Designing a minibinder against a DUF3576 protein

The binder covers a face of β-strands and neighbouring loops on a DUF3576 domain-containing protein from a Gemmatimonadales bacterium. All structures and outcomes here come from computation, not experiment.

Target sequence: MALSRSHTYLLLLLSFSAGACSGLVAGPESSSVTPVPASRDSAYVRSRRALQGEAFTLDVVDSAGGRLTGTRWPSASAQQGTSAACHVMVALQIQGNRNSSEVTSTSRWVAPGGMSDKAPTVCEKERSEVLDRTAQVLAPPAAP

Starting binder, 88 residues: QRELRRRAREFLAQLRFYGVDSEDLARRFLAWAAENGLKIGKKAAKKVEKAKNVEEALARYLEYSGRSDYQVMRDFHEFLQDENRRAQ

Predicted starting complex, target first:
Amino acid sequence: MALSRSHTYLLLLLSFSAGACSGLVAGPESSSVTPVPASRDSAYVRSRRALQGEAFTLDVVDSAGGRLTGTRWPSASAQQGTSAACHVMVALQIQGNRNSSEVTSTSRWVAPGGMSDKAPTVCEKERSEVLDRTAQVLAPPAAP
Amino acid sequence: QRELRRRAREFLAQLRFYGVDSEDLARRFLAWAAENGLKIGKKAAKKVEKAKNVEEALARYLEYSGRSDYQVMRDFHEFLQDENRRAQ
Repeated sequence: MALSRSHTYLLLLLSFSAGACSGLVAGPESSSVTPVPASRDSAYVRSRRALQGEAFTLDVVDSAGGRLTGTRWPSASAQQGTSAACHVMVALQIQGNRNSSEVTSTSRWVAPGGMSDKAPTVCEKERSEVLDRTAQVLAPPAAP
Repeated sequence: QRELRRRAREFLAQLRFYGVDSEDLARRFLAWAAENGLKIGKKAAKKVEKAKNVEEALARYLEYSGRSDYQVMRDFHEFLQDENRRAQ
């Protein structure tokens, strides 16, 4: 009986990973590349609009360097403990020429320590869905 | 003390996410935090300014503010928003 409780604690510790003791829990970084059939400057503008449309607040805005970062804050109800207080962080690097460009996306979720044991699953799903919608805005499917 | 230094190192490592000079970013954040005493008192701000390096300065900020790593992340976000407004 005691061994089953020990296995349960081990699984929970693995879910929080290194750094959980710092009062902050962070998910793994995820990277992807989105080709954009537009100029580098156009892709940058699209990226800014895509992030703002997903309620990101822009943090680093460096159009000359092609860098754009944002943070998506949890809703008021999530902050009150009705769901996970997921923050989604994204860093975009936009490179390209006048005709075509690439947006390299790095993202992760972050939440306060001591959140629900469901928070990593909920936050990872939210991160993935938000970033998928962002990518669709950047490069809509060509044609059905 | 050792825990505070570890937290400061982790905060510095997280700033690399932004793709800019993380020590410079941290120094500007700490100067912003000290400017009006909103996050720490004036006496504490002076002790942060006297730190030998940015890691020690961050450790002192963590100690004197009493804020969690999550709250410090929110403080840092406020700093970035303020910088964006000033750049306009």

Each round mutates the parent, the best design so far. Mutated positions belong to the binder, and the residues they touch belong to the target.

Problem. Y18 lies against target D59, V60 and T69, N84 hydrogen-bonds to the backbone of L58 and D59, and L62 has no lasting contact. True or false: Y to L at position 18, L to M at 62 and N to Q at 84 cost predicted binding.

Solution. True, a great deal. L18 meets M89 and forms a backbone hydrogen bond with T69, but binder Q84 and Q81 lack the parent's bonds to D59, which may contribute.

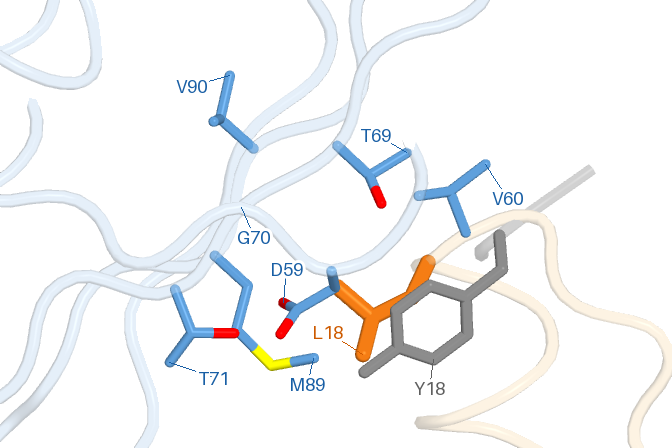
Y to L at position 18 near target T69 and M89, with the old side chain gray, the new orange and the target blue. Each close-up shows one of several predicted models, with close polar atoms joined by dashes; the description keeps to bonds found in a majority of the models.

Problem. Q14 grazes target L24. Gain, loss or wash: Q to Y at position 14, again with L to M at 62 and N to Q at 84?

Solution. A large predicted loss. Y14 finds no stable partner, while Q84 lies along D59, V60 and V61. The mutations shared with the previous round are suspects, though neither is isolated.

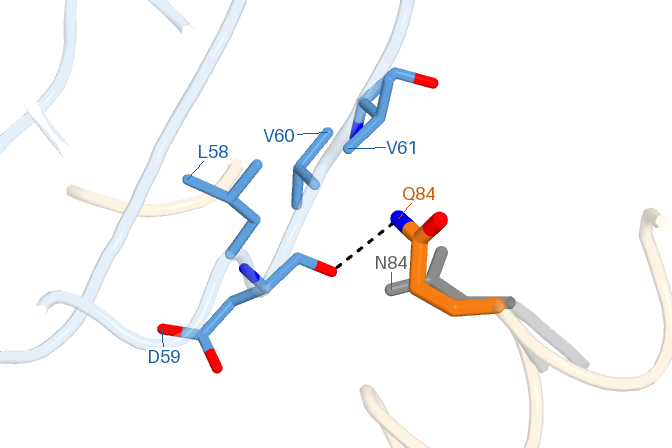
N to Q at position 84 beside target L58 through V61.

Problem. E3 brushes target C21, while Y18 and N84 sit by D59. State whether E to D at position 3, Y to F at 18 and N to F at 84 are favourable.

Solution. Strongly unfavourable in the prediction, which cannot place the binder reliably. Losing the hydrogen-bonding amide at 84 may matter.

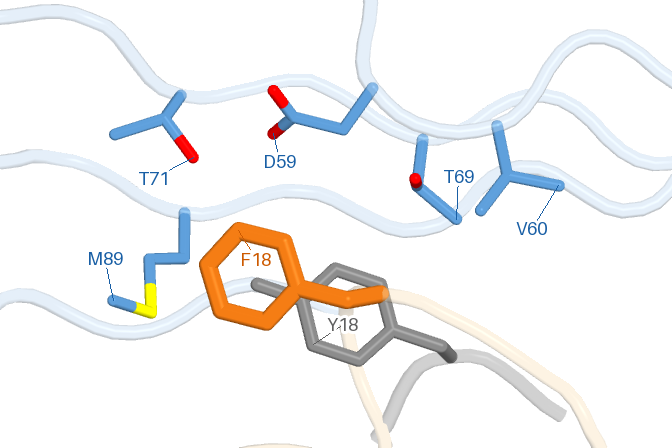
Y to F at position 18 near target D59, V60 and T69.

Problem. G19 skims target R67; A13 and E35 hold no contact. Rank A to R at position 13, G to A at 19 and E to K at 35 against the parent.

Solution. The parent is predicted to bind more strongly. R13 approaches target R108, so repulsion between positive charges is a plausible cause.

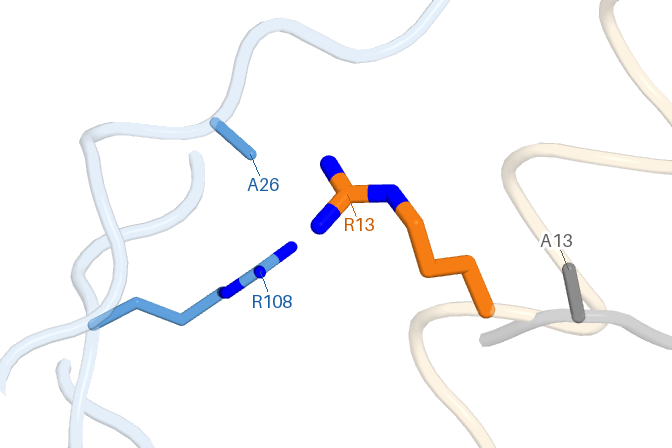
A to R at position 13 near target A26 and R108.

Problem. F17 rests on target M89, V90, A91, T106 and R108; Q14 and G19 touch only lightly. Do Q to N at position 14, F to I at 17 and G to A at 19 strengthen, weaken or preserve binding?

Solution. They weaken it greatly, by this estimate, and no dependable pose emerges. Branched isoleucine probably cannot cover the strands as a flat ring does.

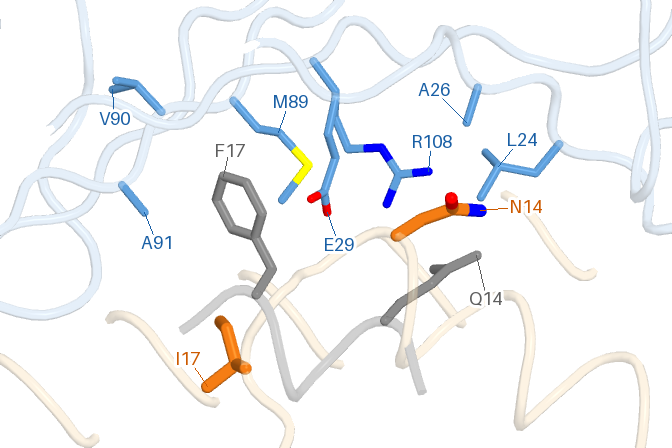
F to I at position 17 and Q to N at 14, overlaid on the earlier pose near target M89 and R108.

Problem. Y18 and L80 contact target D59, and R74 leans on W73. True or false: Y to K at position 18, R to K at 74 and L to R at 80 cost predicted binding.

Solution. True, heavily, and the docking becomes uncertain. Positive charges near acidic D59 seem not to replace the lost nonpolar packing.

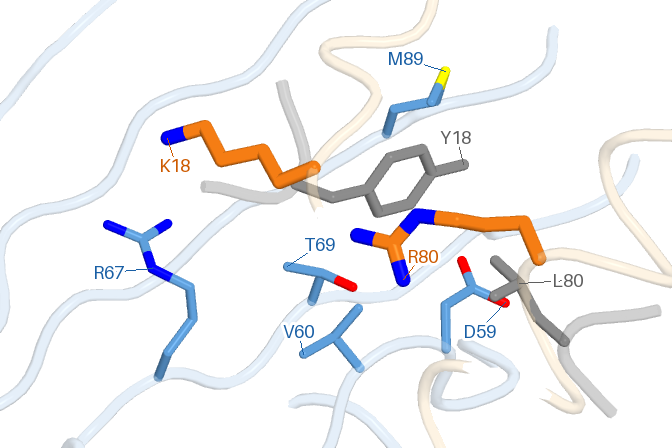
Y to K at position 18 and L to R at 80, overlaid on the earlier pose near target D59 and T69.

Problem. Q1 makes no lasting contact, Q14 grazes target L24, and M73 touches L24, H87 and V110. Gain, loss or wash: Q to M at position 1, Q to Y at 14 and M to I at 73?

Solution. A predicted gain, and this becomes the parent. Y14 hydrogen-bonds to H87 and covers M89 and V110, while I73 keeps L24. Since Y14 found no partner earlier, the shorter isoleucine may be making room for it.

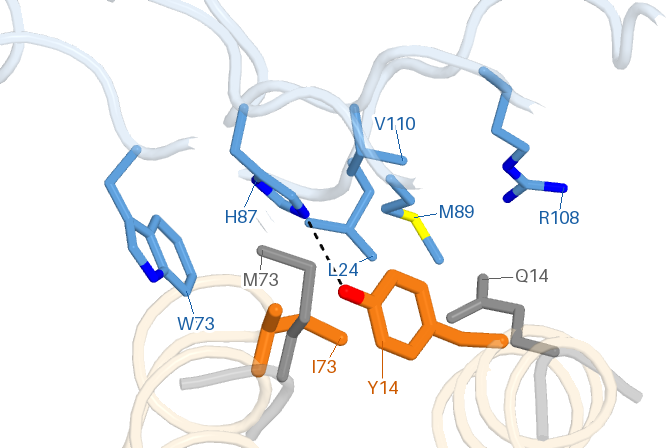
M to I at position 73 and Q to Y at 14 near target L24, H87, M89 and V110.

Problem. Y18 now touches target T69 and M89, H77 hydrogen-bonds to T71 and lies against W73, and L80 meets D59. Are Y to K at position 18, H to L at 77 and L to N at 80 favourable?

Solution. They are predicted to be very unfavourable, leaving no trustworthy pose. Lysine may suit the M89 surface poorly, and leucine cannot make histidine's hydrogen bond.

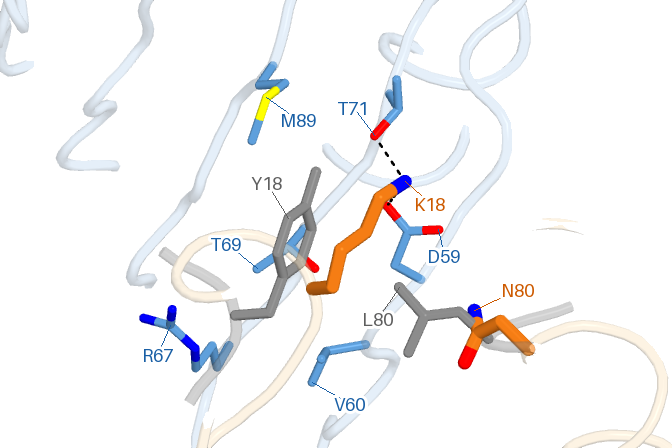
Y to K at position 18 and L to N at 80 near target D59, T69 and M89.

Problem. Y18, R74 and N84 contact target M89, W73 and the L58–D59 backbone, respectively. Which binds more strongly, the parent or a variant with Y to H at position 18, R to E at 74 and N to F at 84?

Solution. The parent, by a wide predicted margin. The variant has no settled placement, and with every mutation at the interface, none can be singled out.

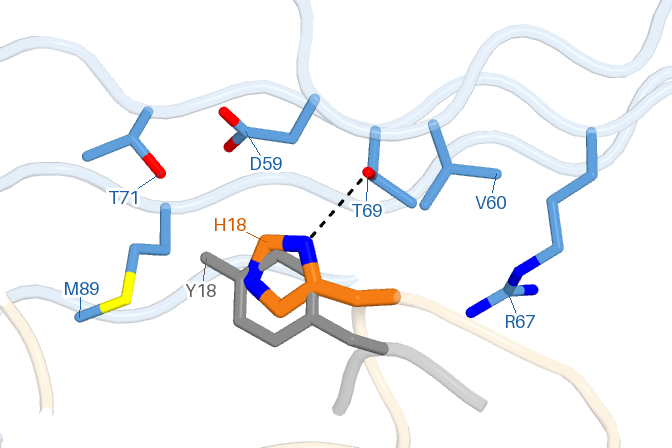
Y to H at position 18 near target T69 and M89.

Problem. Y18 sits on target T69 and M89; V20 and K42 have no regular partner. Estimate the effect of Y to L at position 18, V to L at 20 and K to P at 42.

Solution. Binding strengthens, by this estimate, and all three carry forward. L18 touches T71 and makes a backbone hydrogen bond with T69, while the longer L20 reaches D59. L18 also appeared in the first round's loss, so its value probably depends on the surrounding residues.

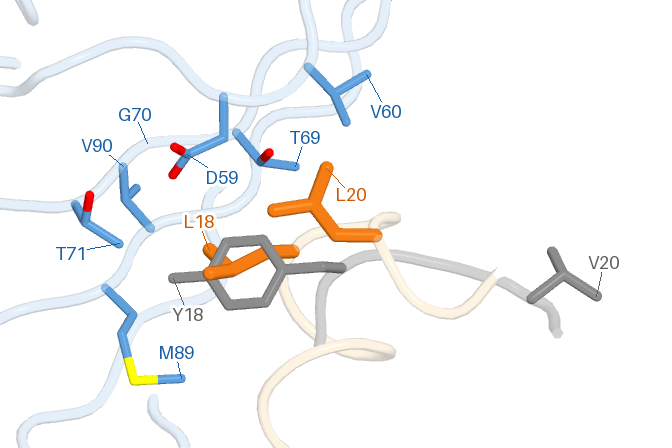
Y to L at position 18 and V to L at 20 near target D59, T69 and T71.

Problem. In this parent, A13, K47 and N84 all lack lasting contacts. True or false: A to D at position 13, K to A at 47 and N to Q at 84 cost predicted binding.

Solution. False; it is about the same, and the parent stays. None of the new residues engages the target, which likely explains the tolerance.

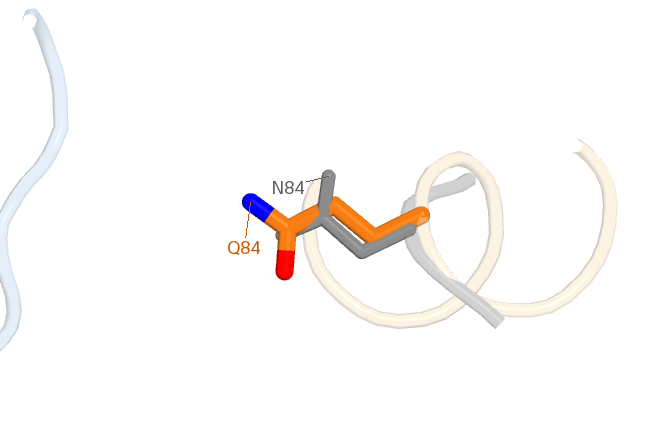
N to Q at position 84, with no target residue close enough to draw.

Problem. R7 brushes target S22, D69 bonds backbone to backbone with S22 and touches G23 and L24, and Y70 nestles among L24, W73, H87, A111 and P112. Gain, loss or wash: R to Y at position 7, D to A at 69 and Y to F at 70?

Solution. A large predicted loss, without a reliable pose. The hydroxyl of Y70 could matter, although it has no steady hydrogen bond in this parent.

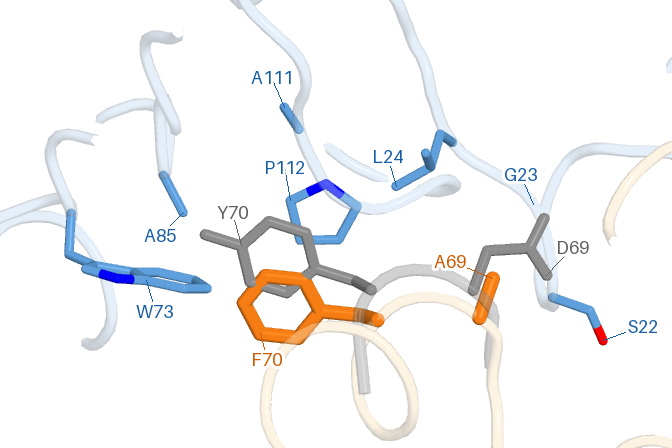
Y to F at position 70 and D to A at 69, overlaid on the earlier pose near target S22, L24 and P112.

Problem. F17 spreads over the target around M89 and R108, L20 touches D59, and Y70 adjoins W73. State whether F to L at position 17, L to K at 20 and Y to F at 70 are favourable.

Solution. Highly unfavourable, as computed, with the binder's position unresolved. Removing the ring at 17 is a plausible cause, but F70 also recurs.

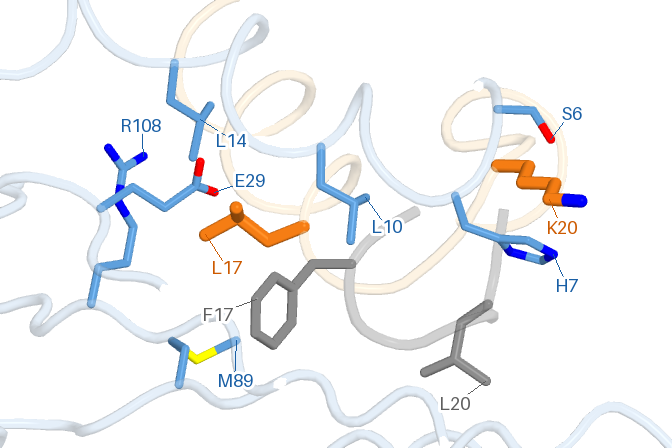
F to L at position 17 and L to K at 20, with target E29, M89 and R108.

Problem. S68 and D69 lie along the target's S22 loop, and R74 rests on W73 and hydrogen-bonds to Q79. Rank S to H at position 68, D to N at 69 and R to A at 74 against the parent.

Solution. The parent is predicted to be far stronger. H68 and N69 keep the loop contacts, and A74 still touches W73 but loses Q79. That bond may matter, though the contacts hardly explain so large a drop.

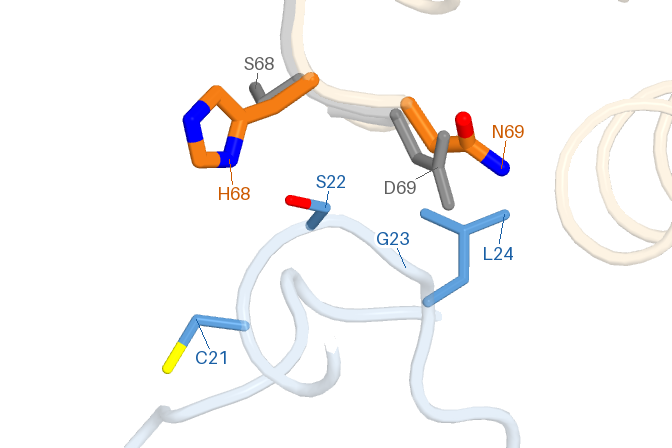
D to N at position 69 and S to H at 68 beside target C21 through L24, with the old binder overlaid on the new pose.

Problem. E3 skims target A18, L18 meets T69 and T71, and D21 has no stable contact. Do E to R at position 3, L to F at 18 and D to S at 21 strengthen, weaken or preserve binding?

Solution. They preserve it, by this estimate, so the parent remains. F18 covers D59, V60, T69 and M89 and makes a backbone bond with R67, but binder L20 loses D59, suggesting an even trade.

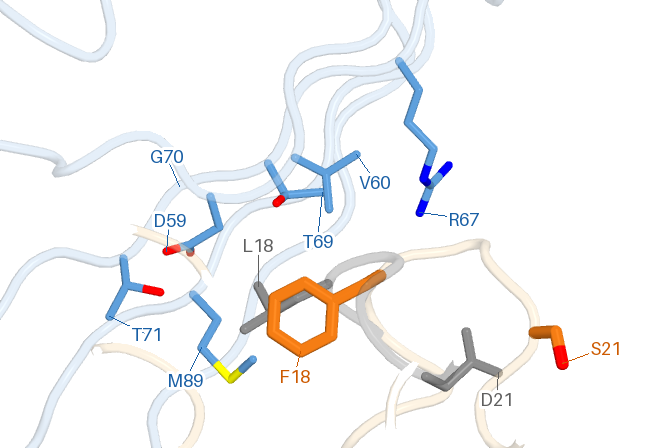
L to F at position 18 and D to S at 21 near target D59, T69 and M89.

Problem. L18 touches target T71, L20 touches D59, and Y70 lies among L24, W73 and P112. True or false: L to I at position 18, L to F at 20 and Y to K at 70 cost predicted binding.

Solution. True, severely, and no convincing complex forms. Lysine probably fits the largely nonpolar site at 70 badly.

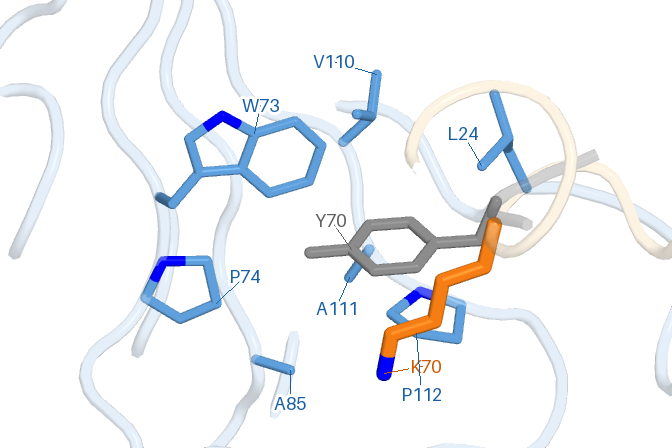
Y to K at position 70, overlaid on the earlier pose near target L24, W73 and P112.

Problem. Y14 engages target H87 and M89, F17 covers the adjacent strands, and H77 touches T71 and W73. Gain, loss or wash: Y to N at position 14, F to G at 17 and H to R at 77?

Solution. A large predicted loss, with no credible pose. Stripping these rings likely removes much of the packing, and glycine may also loosen the helix.

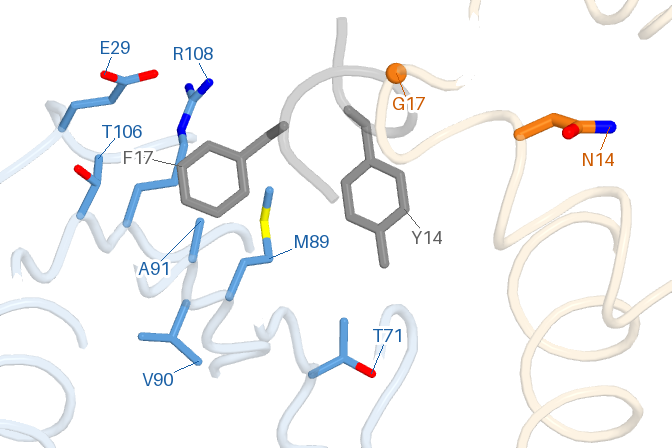
F to G at position 17 and Y to N at 14, overlaid on the earlier pose near target M89, A91 and R108.

The best design comes from the tenth round. It carries M1, Y14, L18, L20, P42 and I73, and is predicted to bind far better than the start, with a confidently modelled interface.

Final binder: MRELRRRAREFLAYLRFLGLDSEDLARRFLAWAAENGLKIGPKAAKKVEKAKNVEEALARYLEYSGRSDYQVIRDFHEFLQDENRRAQ

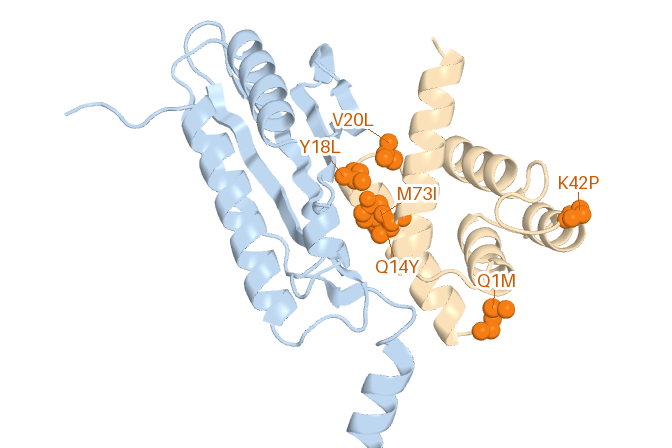
The final complex, with the target pale blue, the binder pale orange and side chains changed from the start as orange spheres.

The predictions favour aromatic rings on this target's strands and loops: binder F17 over target M89, A91 and R108, Y70 among L24, W73 and P112, and Y14 bonding to H87, accompanied by nonpolar I73 on L24. Position 18 accepts leucine or phenylalanine in a suitable setting, with L20 reaching D59. Binder S68 and D69 follow the target's S22 loop, while R74 and H77 lean on W73, the arginine also bonding to Q79.

Because mutations always come in groups, each preference is an inference. The predictions argue against replacing F17 or Y70, putting lysine or histidine at 18, shortening R74, or adding positive charge at 13 beside target R108.